Researcher: The target is flagellar assembly protein H from Nitrincola.

Target sequence: MISADDEERRLAFVRQRAMHDEATLLKEAREGGFEQGIAQGLEKGRQAQMSETALKLIVRTEMDDVMIAELSGLSVGQVEQLRLKANH

Starting minibinder: SREEELIDLLRSLFRVLMEALAEDSEEAEAFKEDFEDFLERVEEEGPDGHDPDFDIDELLDFLDYFFNRFSPKDPRIRRAVIREFRKILQLL

Co-folded model of the target and the binder:
């Protein structure tokens, strides 16, 4: 039976070899915009997480929009729009 | 590790909450005990990938209760609680 430590070591080896091949692909992707696409996806993921957090605060707490904006990272206006949608 | 960082941030939040509730009241003591029990559950099982006992909804319930029941008058205390909680949200 493969232990968690053996699995971790195997993944690290695969990751190191993939990094070498990835360096070659990344040179090509930099000129082709692949790296920019990854950055845009991460930004959308962060905004989606902030919206999900704000919605949980709206539904589960009595916090005001200013505090929710501060906790979630959204603007107050974004929290206001989410609250309007949650009331439907 | 991320798990250790989360636990450290939860401990920091607990310390700020303890300072905010330095008053002797049965309600404040019950809140501190309940939050300490929550923190102990997270520390015992950890927020690992399979069965973490950490539930952000439970943490949100504690914070909602704190702000609505104790209503800290000192805005510095309010900001300190928000700052610690935001660090946790940014980690997740």
């Amino acid at each position: 039976m493969i232990s968690a430590d053996d699995e971790e070591r195997r993944l690290a080896f695969v990751r190191q070899r993939a990094m070498h091949d990835e360096a070659t692909l990344l040179k090509e992707a930099r000129e082709g915009g692949f790296e920019q696409g990854i950055a845009q996806g991460l930004e959308k993921g962060r905004q989606a997480q902030m919206s999900e957090t704000a919605l949980k605060l709206i539904v589960r707490t009595e916090m005001d929009d200013v505090m929710i904006a501060e906790l979630s990272g959204l603007s107050v206006g974004q929290v206001e729009q989410l609250r309007l949608k949650a009331n439907h | 590790s991320r798990e250790e960082e989360l636990i450290d941030l939860l401990r920091s939040l607990f310390r700020v909450l303890m300072e905010a509730l330095a008053e002797d009241s049965e309600e404040a003591e019950a809140f501190k005990e309940d939050f300490e029990d929550f923190l102990e559950r997270v520390e015992e099982e950890g927020p690992d990938g399979h069965d973490p006992d950490f539930d952000i909804d439970e943490l949100l319930d504690f914070l909602d209760y704190f702000f609505n029941r104790f209503s800290p008058k000192d805005p510095r205390i309010r900001r300190a609680v928000i700052r610690e909680f935001r660090k946790i949200l940014q980690l997740l």

Modeller: All structures and binding changes here are computed predictions, unconfirmed by measurement.

Researcher: The first replacement in the binder is Asp61Ser. The starting design has no reliable pose, so Asp61 has no known partners. Is this something I'd regret ordering?

Modeller: Not really; predicted binding is about the same. The variant has no clear placement either, and the starting design remains the incumbent, our best so far.

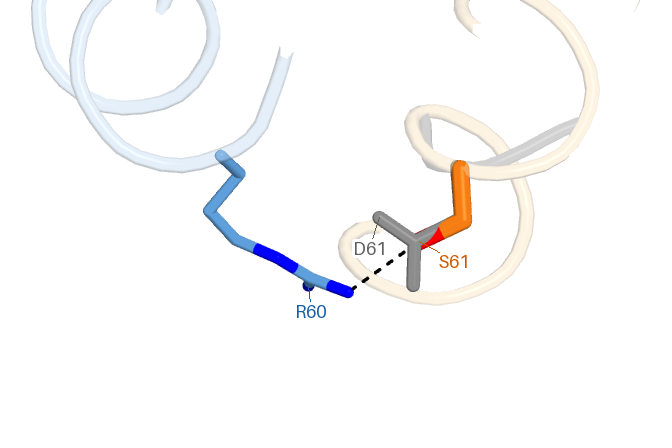
Asp61Ser is overlaid near target Arg60, with the old side chain gray, the new one orange and the target residue blue. Throughout, dashed lines are the polar contacts of just the one model drawn; a bond that most other predictions lack is treated as absent in the text.

Researcher: Binder Asn68 likewise has no assignable contacts. Can you tell me whether Asn68Gly damages the interface?

Modeller: No, predicted binding holds about level. There is still no settled pose to interpret, and the replacement is not kept.

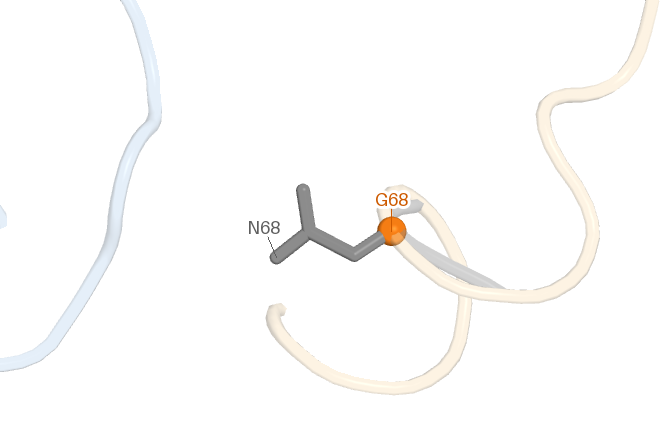
Asn68Gly is shown in overlay, with no target residue close enough to draw.

Researcher: Does Asp57Glu + Leu60Phe + Arg86Tyr + Leu89Ala, again at positions without known contacts, strengthen the binder's hold?

Modeller: No, predicted binding gets weaker. With neither design reliably placed, contacts cannot explain why. The incumbent stays.

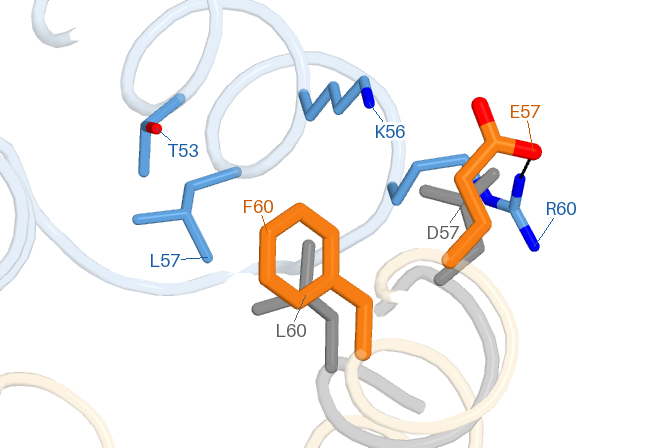
Leu60Phe and Asp57Glu appear with target Thr53, Lys56, Leu57 and Arg60.

Researcher: Binder Leu60 has no defined partners. Can Leu60Val alone be regarded as beneficial for engaging the target?

Modeller: Yes, it is predicted to be beneficial, and it becomes the incumbent. The binder now takes a definite pose, with Val60 on its third helix against target Leu57 and Arg60. A side chain that branches close to the backbone may fit this patch better than leucine does.

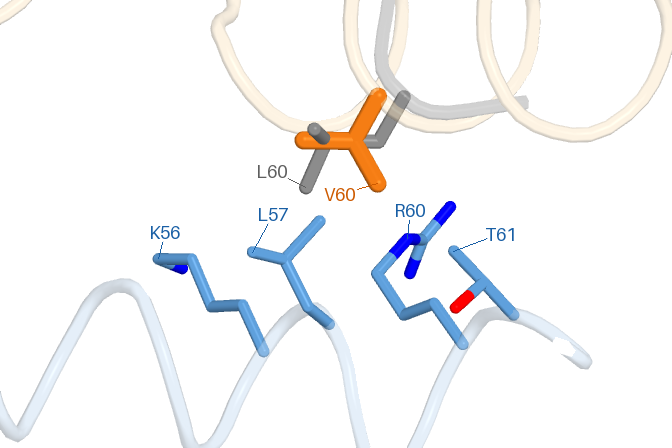
Leu60Val appears with target Lys56, Leu57, Arg60 and Thr61.

Researcher: Arg78Leu + Leu89Arg changes the binder's fourth helix. Arg78 touches target Met67 and forms a salt bridge with target Glu70; Leu89 rests on target Thr53 and hydrogen-bonds through its backbone to target Gln49. Would this variant bind weaker than the incumbent, or stronger?

Modeller: Much weaker, by prediction, so it is dropped. The pose becomes uncertain. Removing a salt bridge or putting charge at a packing position could each be responsible.

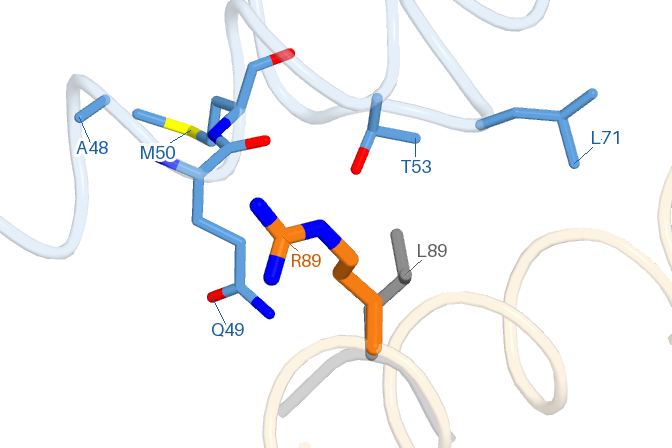
Leu89Arg is laid onto the earlier pose near target Gln49, Thr53 and Leu71.

Researcher: On the binder's third helix, Asp57 forms salt bridges with target Lys56 and Arg60, and binder Asp61 pairs with that same arginine. Does Asp57Pro + Asp61Asn strengthen or weaken the complex?

Modeller: It greatly weakens the modelled complex, and both aspartates stay. No dependable pose remains. The variant removes negative charges facing a positive patch, and proline may also distort the helix, though these effects cannot be separated.

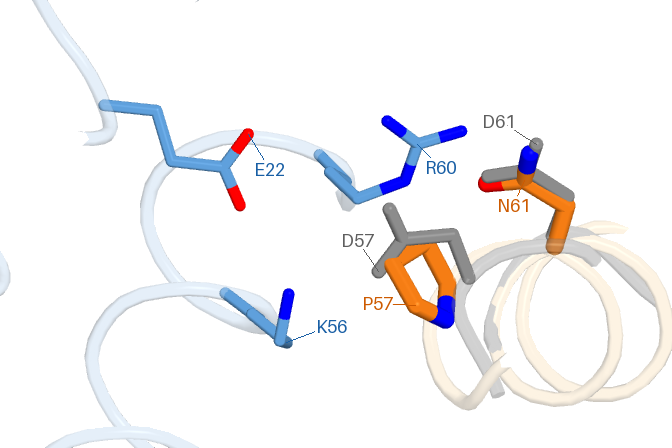
Asp57Pro + Asp61Asn is laid onto the earlier pose near target Lys56 and Arg60.

Researcher: Arg2, on the binder's first helix, makes no lasting target contact, while Ile56, on its third, leans on target Lys56. Would I regret ordering Arg2Tyr + Ile56Lys?

Modeller: No, predicted binding improves, and both are carried forward. Binder Lys56 hydrogen-bonds to target Thr53 and lies against target Thr53 and Lys56. Binder Val60 gains contact with target Lys56, and binder Leu63 with target Met63 and Leu71, while binder Arg78 and Phe85 lose some packing. The new tyrosine has no steady partner, so the lysine is the likelier contributor, but it is not tested alone.

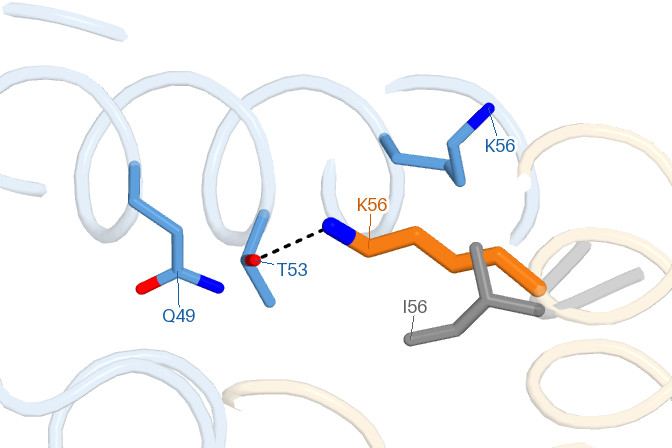
Ile56Lys appears with target Gln49, Thr53 and Lys56.

Researcher: Arg86, on the binder's fourth helix, hydrogen-bonds to the backbone of target Glu70 and covers target Leu71. Could you tell me whether Arg86Val damages the interface?

Modeller: Yes, predicted binding suffers badly, so the incumbent stands. The binder is no longer reliably placed. Valine cannot make that side-chain hydrogen bond and is probably too short to cover the leucine.

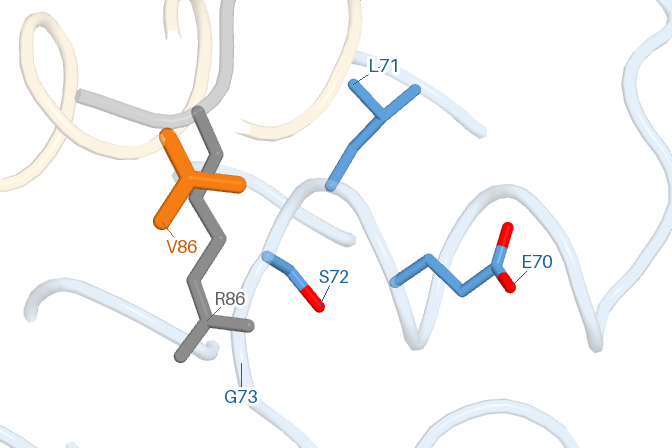
Arg86Val is laid onto the earlier pose near target Glu70, Leu71, Ser72 and Gly73.

Researcher: Binder Val60 sits against target Lys56, Leu57 and Arg60. Does Val60Ile strengthen the hold?

Modeller: No, computed binding stays roughly where it was, and the incumbent is unchanged. Isoleucine meets the same residues. It shares valine's branching at the beta carbon, which suggests that shape matters more here than one extra carbon.

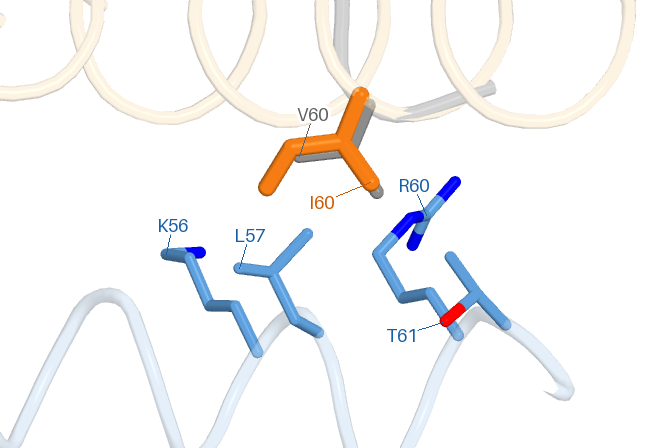
Val60Ile appears with target Lys56, Leu57, Arg60 and Thr61.

Researcher: Take Lys56Ser + Asp57Tyr + Leu63Tyr + Leu89Asn. Binder Lys56 engages target Thr53 and Lys56, and binder Asp57 bridges target Lys56 and Arg60. Binder Leu63 touches target Met63 and Leu71, and binder Leu89 meets target Gln49, Thr53 and Leu71. Can this set be considered beneficial?

Modeller: No, it is predicted to be detrimental and is set aside. The serine hydrogen-bonds to target Lys56, the asparagine to target Thr53, and binder Phe85 regains packing. However, the aspartate's salt bridges vanish, binder Tyr63 misses target Met63, and binder Asn89 misses target Leu71. The new contacts apparently fail to repay those losses.

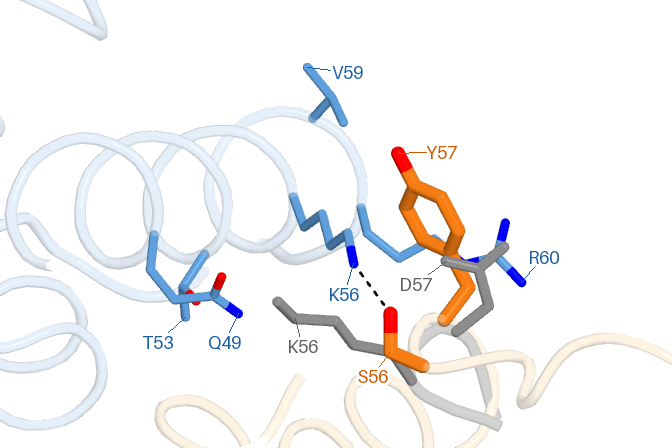
Asp57Tyr and Lys56Ser appear with target Gln49, Thr53, Lys56 and Arg60.

Researcher: Asp64, on the binder's third helix, rests against target Thr61, and Phe85, on its fourth, only grazes target Leu71. Would Asp64Asn + Phe85Asn bind weaker or stronger than the incumbent?

Modeller: Far weaker, the prediction says, so neither is kept. The variant has no trustworthy pose. Such modest contacts hardly explain the loss; perhaps the phenylalanine supports the binder's fold, or the aspartate's charge matters.

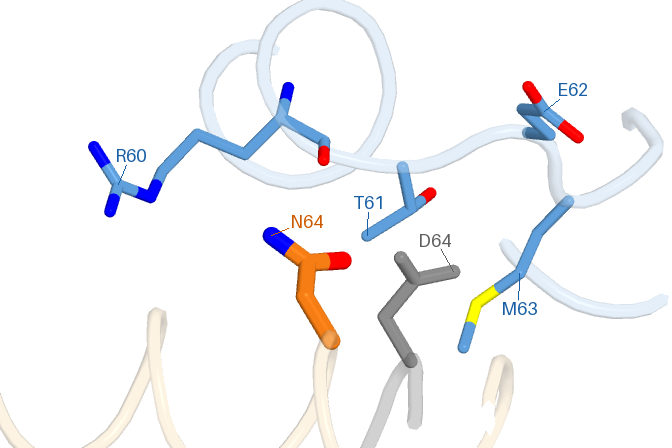
Asp64Asn is laid onto the earlier pose near target Arg60, Thr61, Glu62 and Met63.

Researcher: Phe67, on the binder's third helix, presses against target Met67. Does Phe67Thr strengthen or weaken the complex?

Modeller: It sharply weakens the predicted complex, so phenylalanine stays. Threonine only brushes target Met63 and Met67, and binder Arg78 loses its salt bridge to target Glu70. A broad aromatic ring probably offers methionine a surface that a small polar side chain cannot.

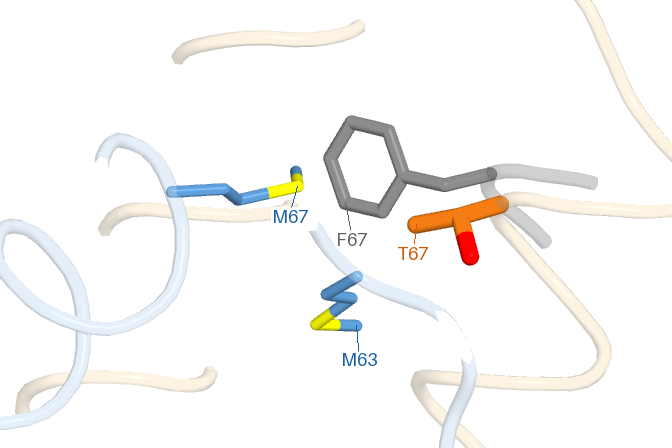
Phe67Thr appears with target Met63 and Met67.

Researcher: One turn back, binder Leu63 contacts target Met63 and Leu71. Is Leu63Arg an order I'd regret?

Modeller: Probably; predicted binding gets much worse, and the incumbent stays. The binder loses its defined placement, plausibly because a charge is costly to bury between two nonpolar side chains.

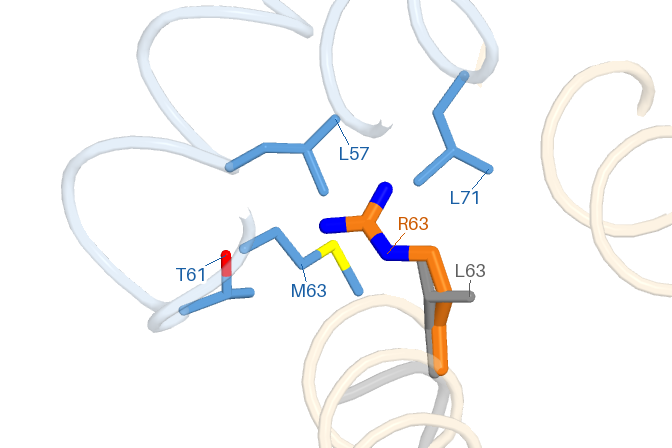
Leu63Arg is laid onto the earlier pose near target Leu57, Thr61, Met63 and Leu71.

Researcher: Asp53 lies in a binder loop with no persistent target contact. Can you say whether Asp53Asn damages the interface?

Modeller: Yes, binding is expected to suffer, so it is not adopted. The asparagine has no steady partner either, yet hydrogen bonds disappear between binder Lys56 and target Thr53, and between binder Leu89 and target Gln49. The effect looks indirect, perhaps through how the loop positions the next helix.

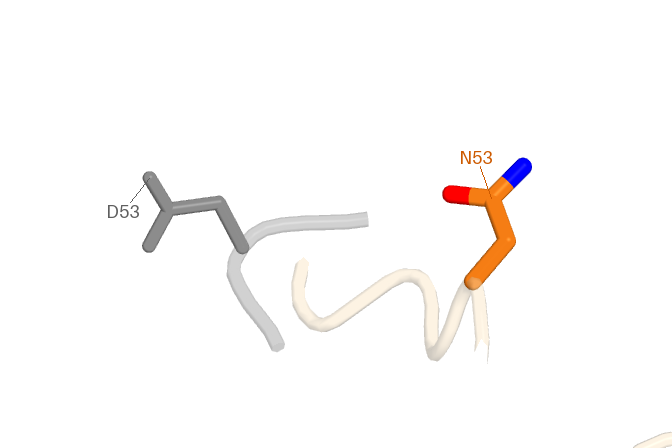
Asp53Asn is shown in overlay, with no target residue near enough to draw.

Researcher: Binder His50 is another loop residue without a steady target partner. Does His50Val strengthen the binder's grip?

Modeller: Yes, it strengthens predicted binding and becomes the incumbent. The valine makes no lasting contact itself, but binder Lys56 gains a salt bridge to target Glu52, while binder Val60 slips off target Lys56. A loop adjustment may favor the new charge pair.

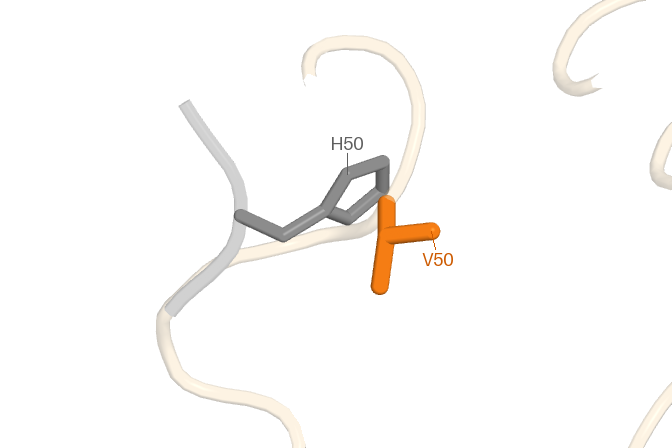
His50Val is shown in overlay, with no target residue within drawing range.

Researcher: Consider Pro52Leu + Val60Ile + Leu63Ala + Arg86Lys. The binder's loop residue Pro52 has no steady contact. At this point its Val60 touches target Leu57 and Arg60, its Leu63 target Met63, and its Arg86 target Leu71. Can this combination be regarded as beneficial?

Modeller: Yes, it is beneficial in the prediction, and all four are carried forward. The pose shifts, and the isoleucine reaches target Lys56 as well as Leu57 and Arg60. The alanine just skims target Met63, the lysine keeps contact with target Leu71, and the loop leucine finds no steady partner. A smaller side chain at binder position 63 may let the helices settle differently, but no single replacement can take the credit.

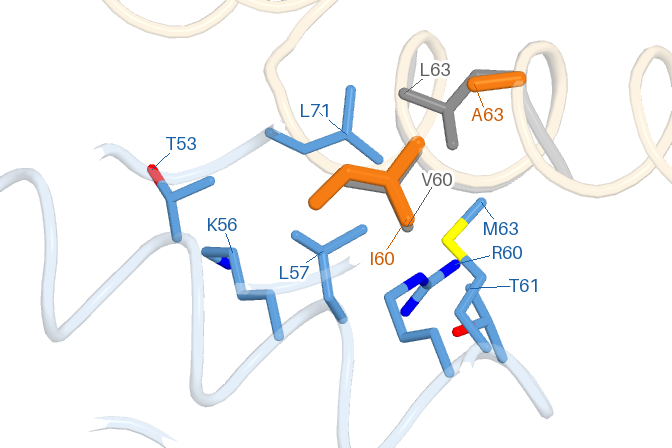
Val60Ile and Leu63Ala appear with target Lys56, Leu57, Arg60, Met63 and Leu71.

Researcher: Next is Ile60Arg + Asp64Arg + Lys86Gln + Leu89Asn. Binder Ile60 and Lys86 have the contacts you just gave, binder Asp64 touches target Thr61, and binder Leu89 meets target Gln49, Thr53 and Leu71. Would this bind weaker or stronger than the incumbent?

Modeller: Much weaker, as modelled, and it is discarded. No convincing pose survives. Two arginines near target Arg60 probably bring repulsion while nonpolar packing is given up, though each replacement's share is unknown.

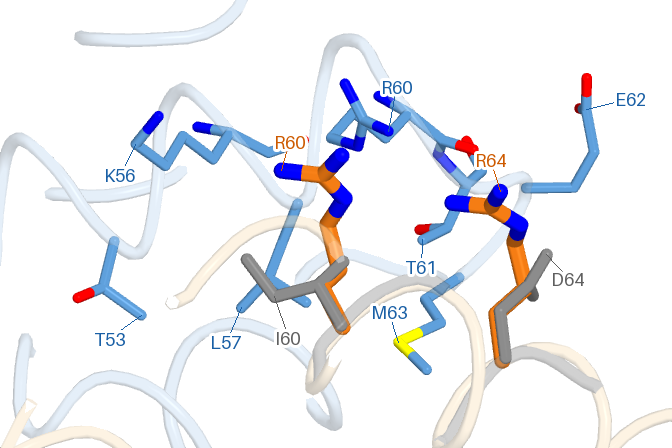
Ile60Arg and Asp64Arg are laid onto the earlier pose near target Lys56, Leu57, Arg60 and Thr61.

Researcher: Binder Lys56 bonds with target Glu52 and Thr53, binder Asp57 with target Lys56 and Arg60, and binder Asp61 with target Arg60. Arg79, on the binder's fourth helix, has no stable contact. Does Lys56Arg + Asp57Glu + Asp61Ser + Arg79Met strengthen or weaken the complex?

Modeller: It severely weakens the computed complex, so the incumbent stays. The placement becomes unreliable. Two replacements preserve charge but alter reach, and the serine removes a salt-bridge partner, so the network may depend on precise geometry. Asp61Ser alone is neutral in the starting design, but that design has no defined interface to lose.

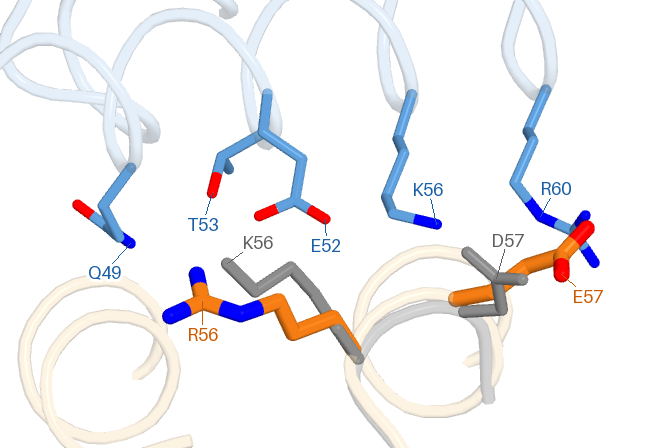
Lys56Arg and Asp57Glu are laid onto the earlier pose near target Glu52, Thr53, Lys56 and Arg60.

Researcher: Binder Ala63 makes only glancing contact with target Met63. Would I regret ordering Ala63Asn?

Modeller: Probably; predicted binding gets far worse, and alanine stays. The pose moves, the asparagine scarcely reaches target Arg60, and binder Leu89 loses its backbone hydrogen bond to target Gln49. As with arginine here, a polar group seems poorly suited to the nonpolar surroundings.

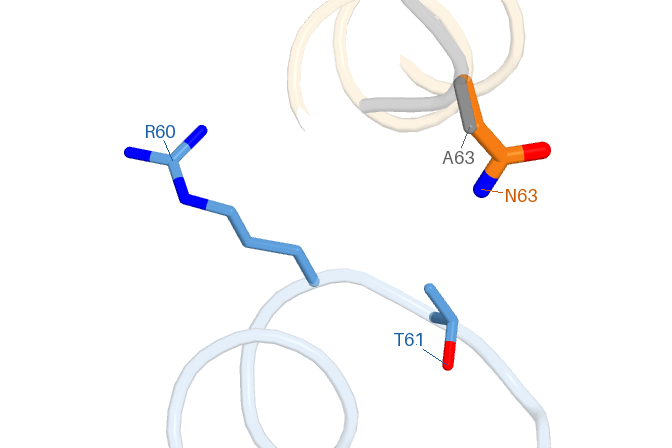
Ala63Asn is overlaid near target Arg60 and Thr61.

Researcher: Which design comes out best overall?

Modeller: The one carrying Arg2Tyr + His50Val + Pro52Leu + Ile56Lys + Leu60Ile + Leu63Ala + Arg86Lys. It is predicted to bind far better than the start, with a confidently modelled interface.

Final sequence: SYEEELIDLLRSLFRVLMEALAEDSEEAEAFKEDFEDFLERVEEEGPDGVDLDFDKDELIDFADYFFNRFSPKDPRIRRAVIREFKKILQLL

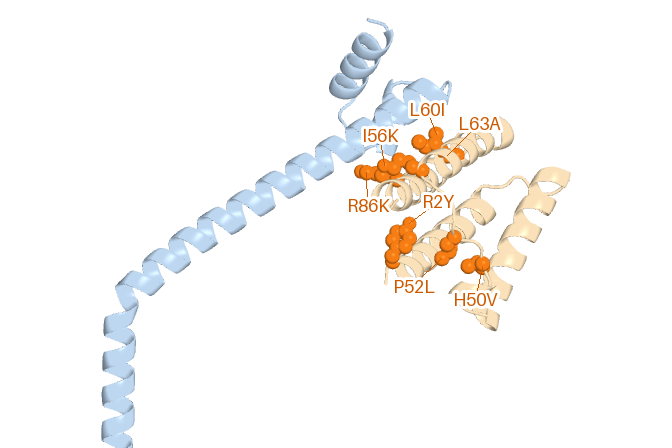
The whole final complex shows the target in pale blue and the binder in pale orange, with side chains that differ from the start as orange spheres.

Researcher: What does this target want from a binder?

Modeller: The predictions favor two helices offering nonpolar packing bordered by matched charges. Binder position 60 suits valine or isoleucine against target Leu57 and Arg60. Binder Phe67 supplies a large ring for target Met67, and binder position 63 accepts leucine or alanine near target Met63. On the fourth helix, binder Ile82 and Leu89 gather around target Leu71, along with a long arginine or lysine at binder position 86.

For the charges, they favor binder Lys56 facing target Glu52 and Thr53, binder Asp57 and Asp61 facing the positive patch of target Lys56 and Arg60, and binder Asp64 beside target Thr61. Support for these residues and for binder Leu89 comes from contacts and combined replacements, and for binder Ile82 from contacts alone.

They argue against polar or charged side chains at binder position 63, short ones at 67 or 86, and, less certainly, removing acids or adding positive charge opposite target Arg60. They also favor valine at 50 and aspartate at 53 in the binder's loop, so avoid treating a residue as free to change just because it makes no steady contact with the target.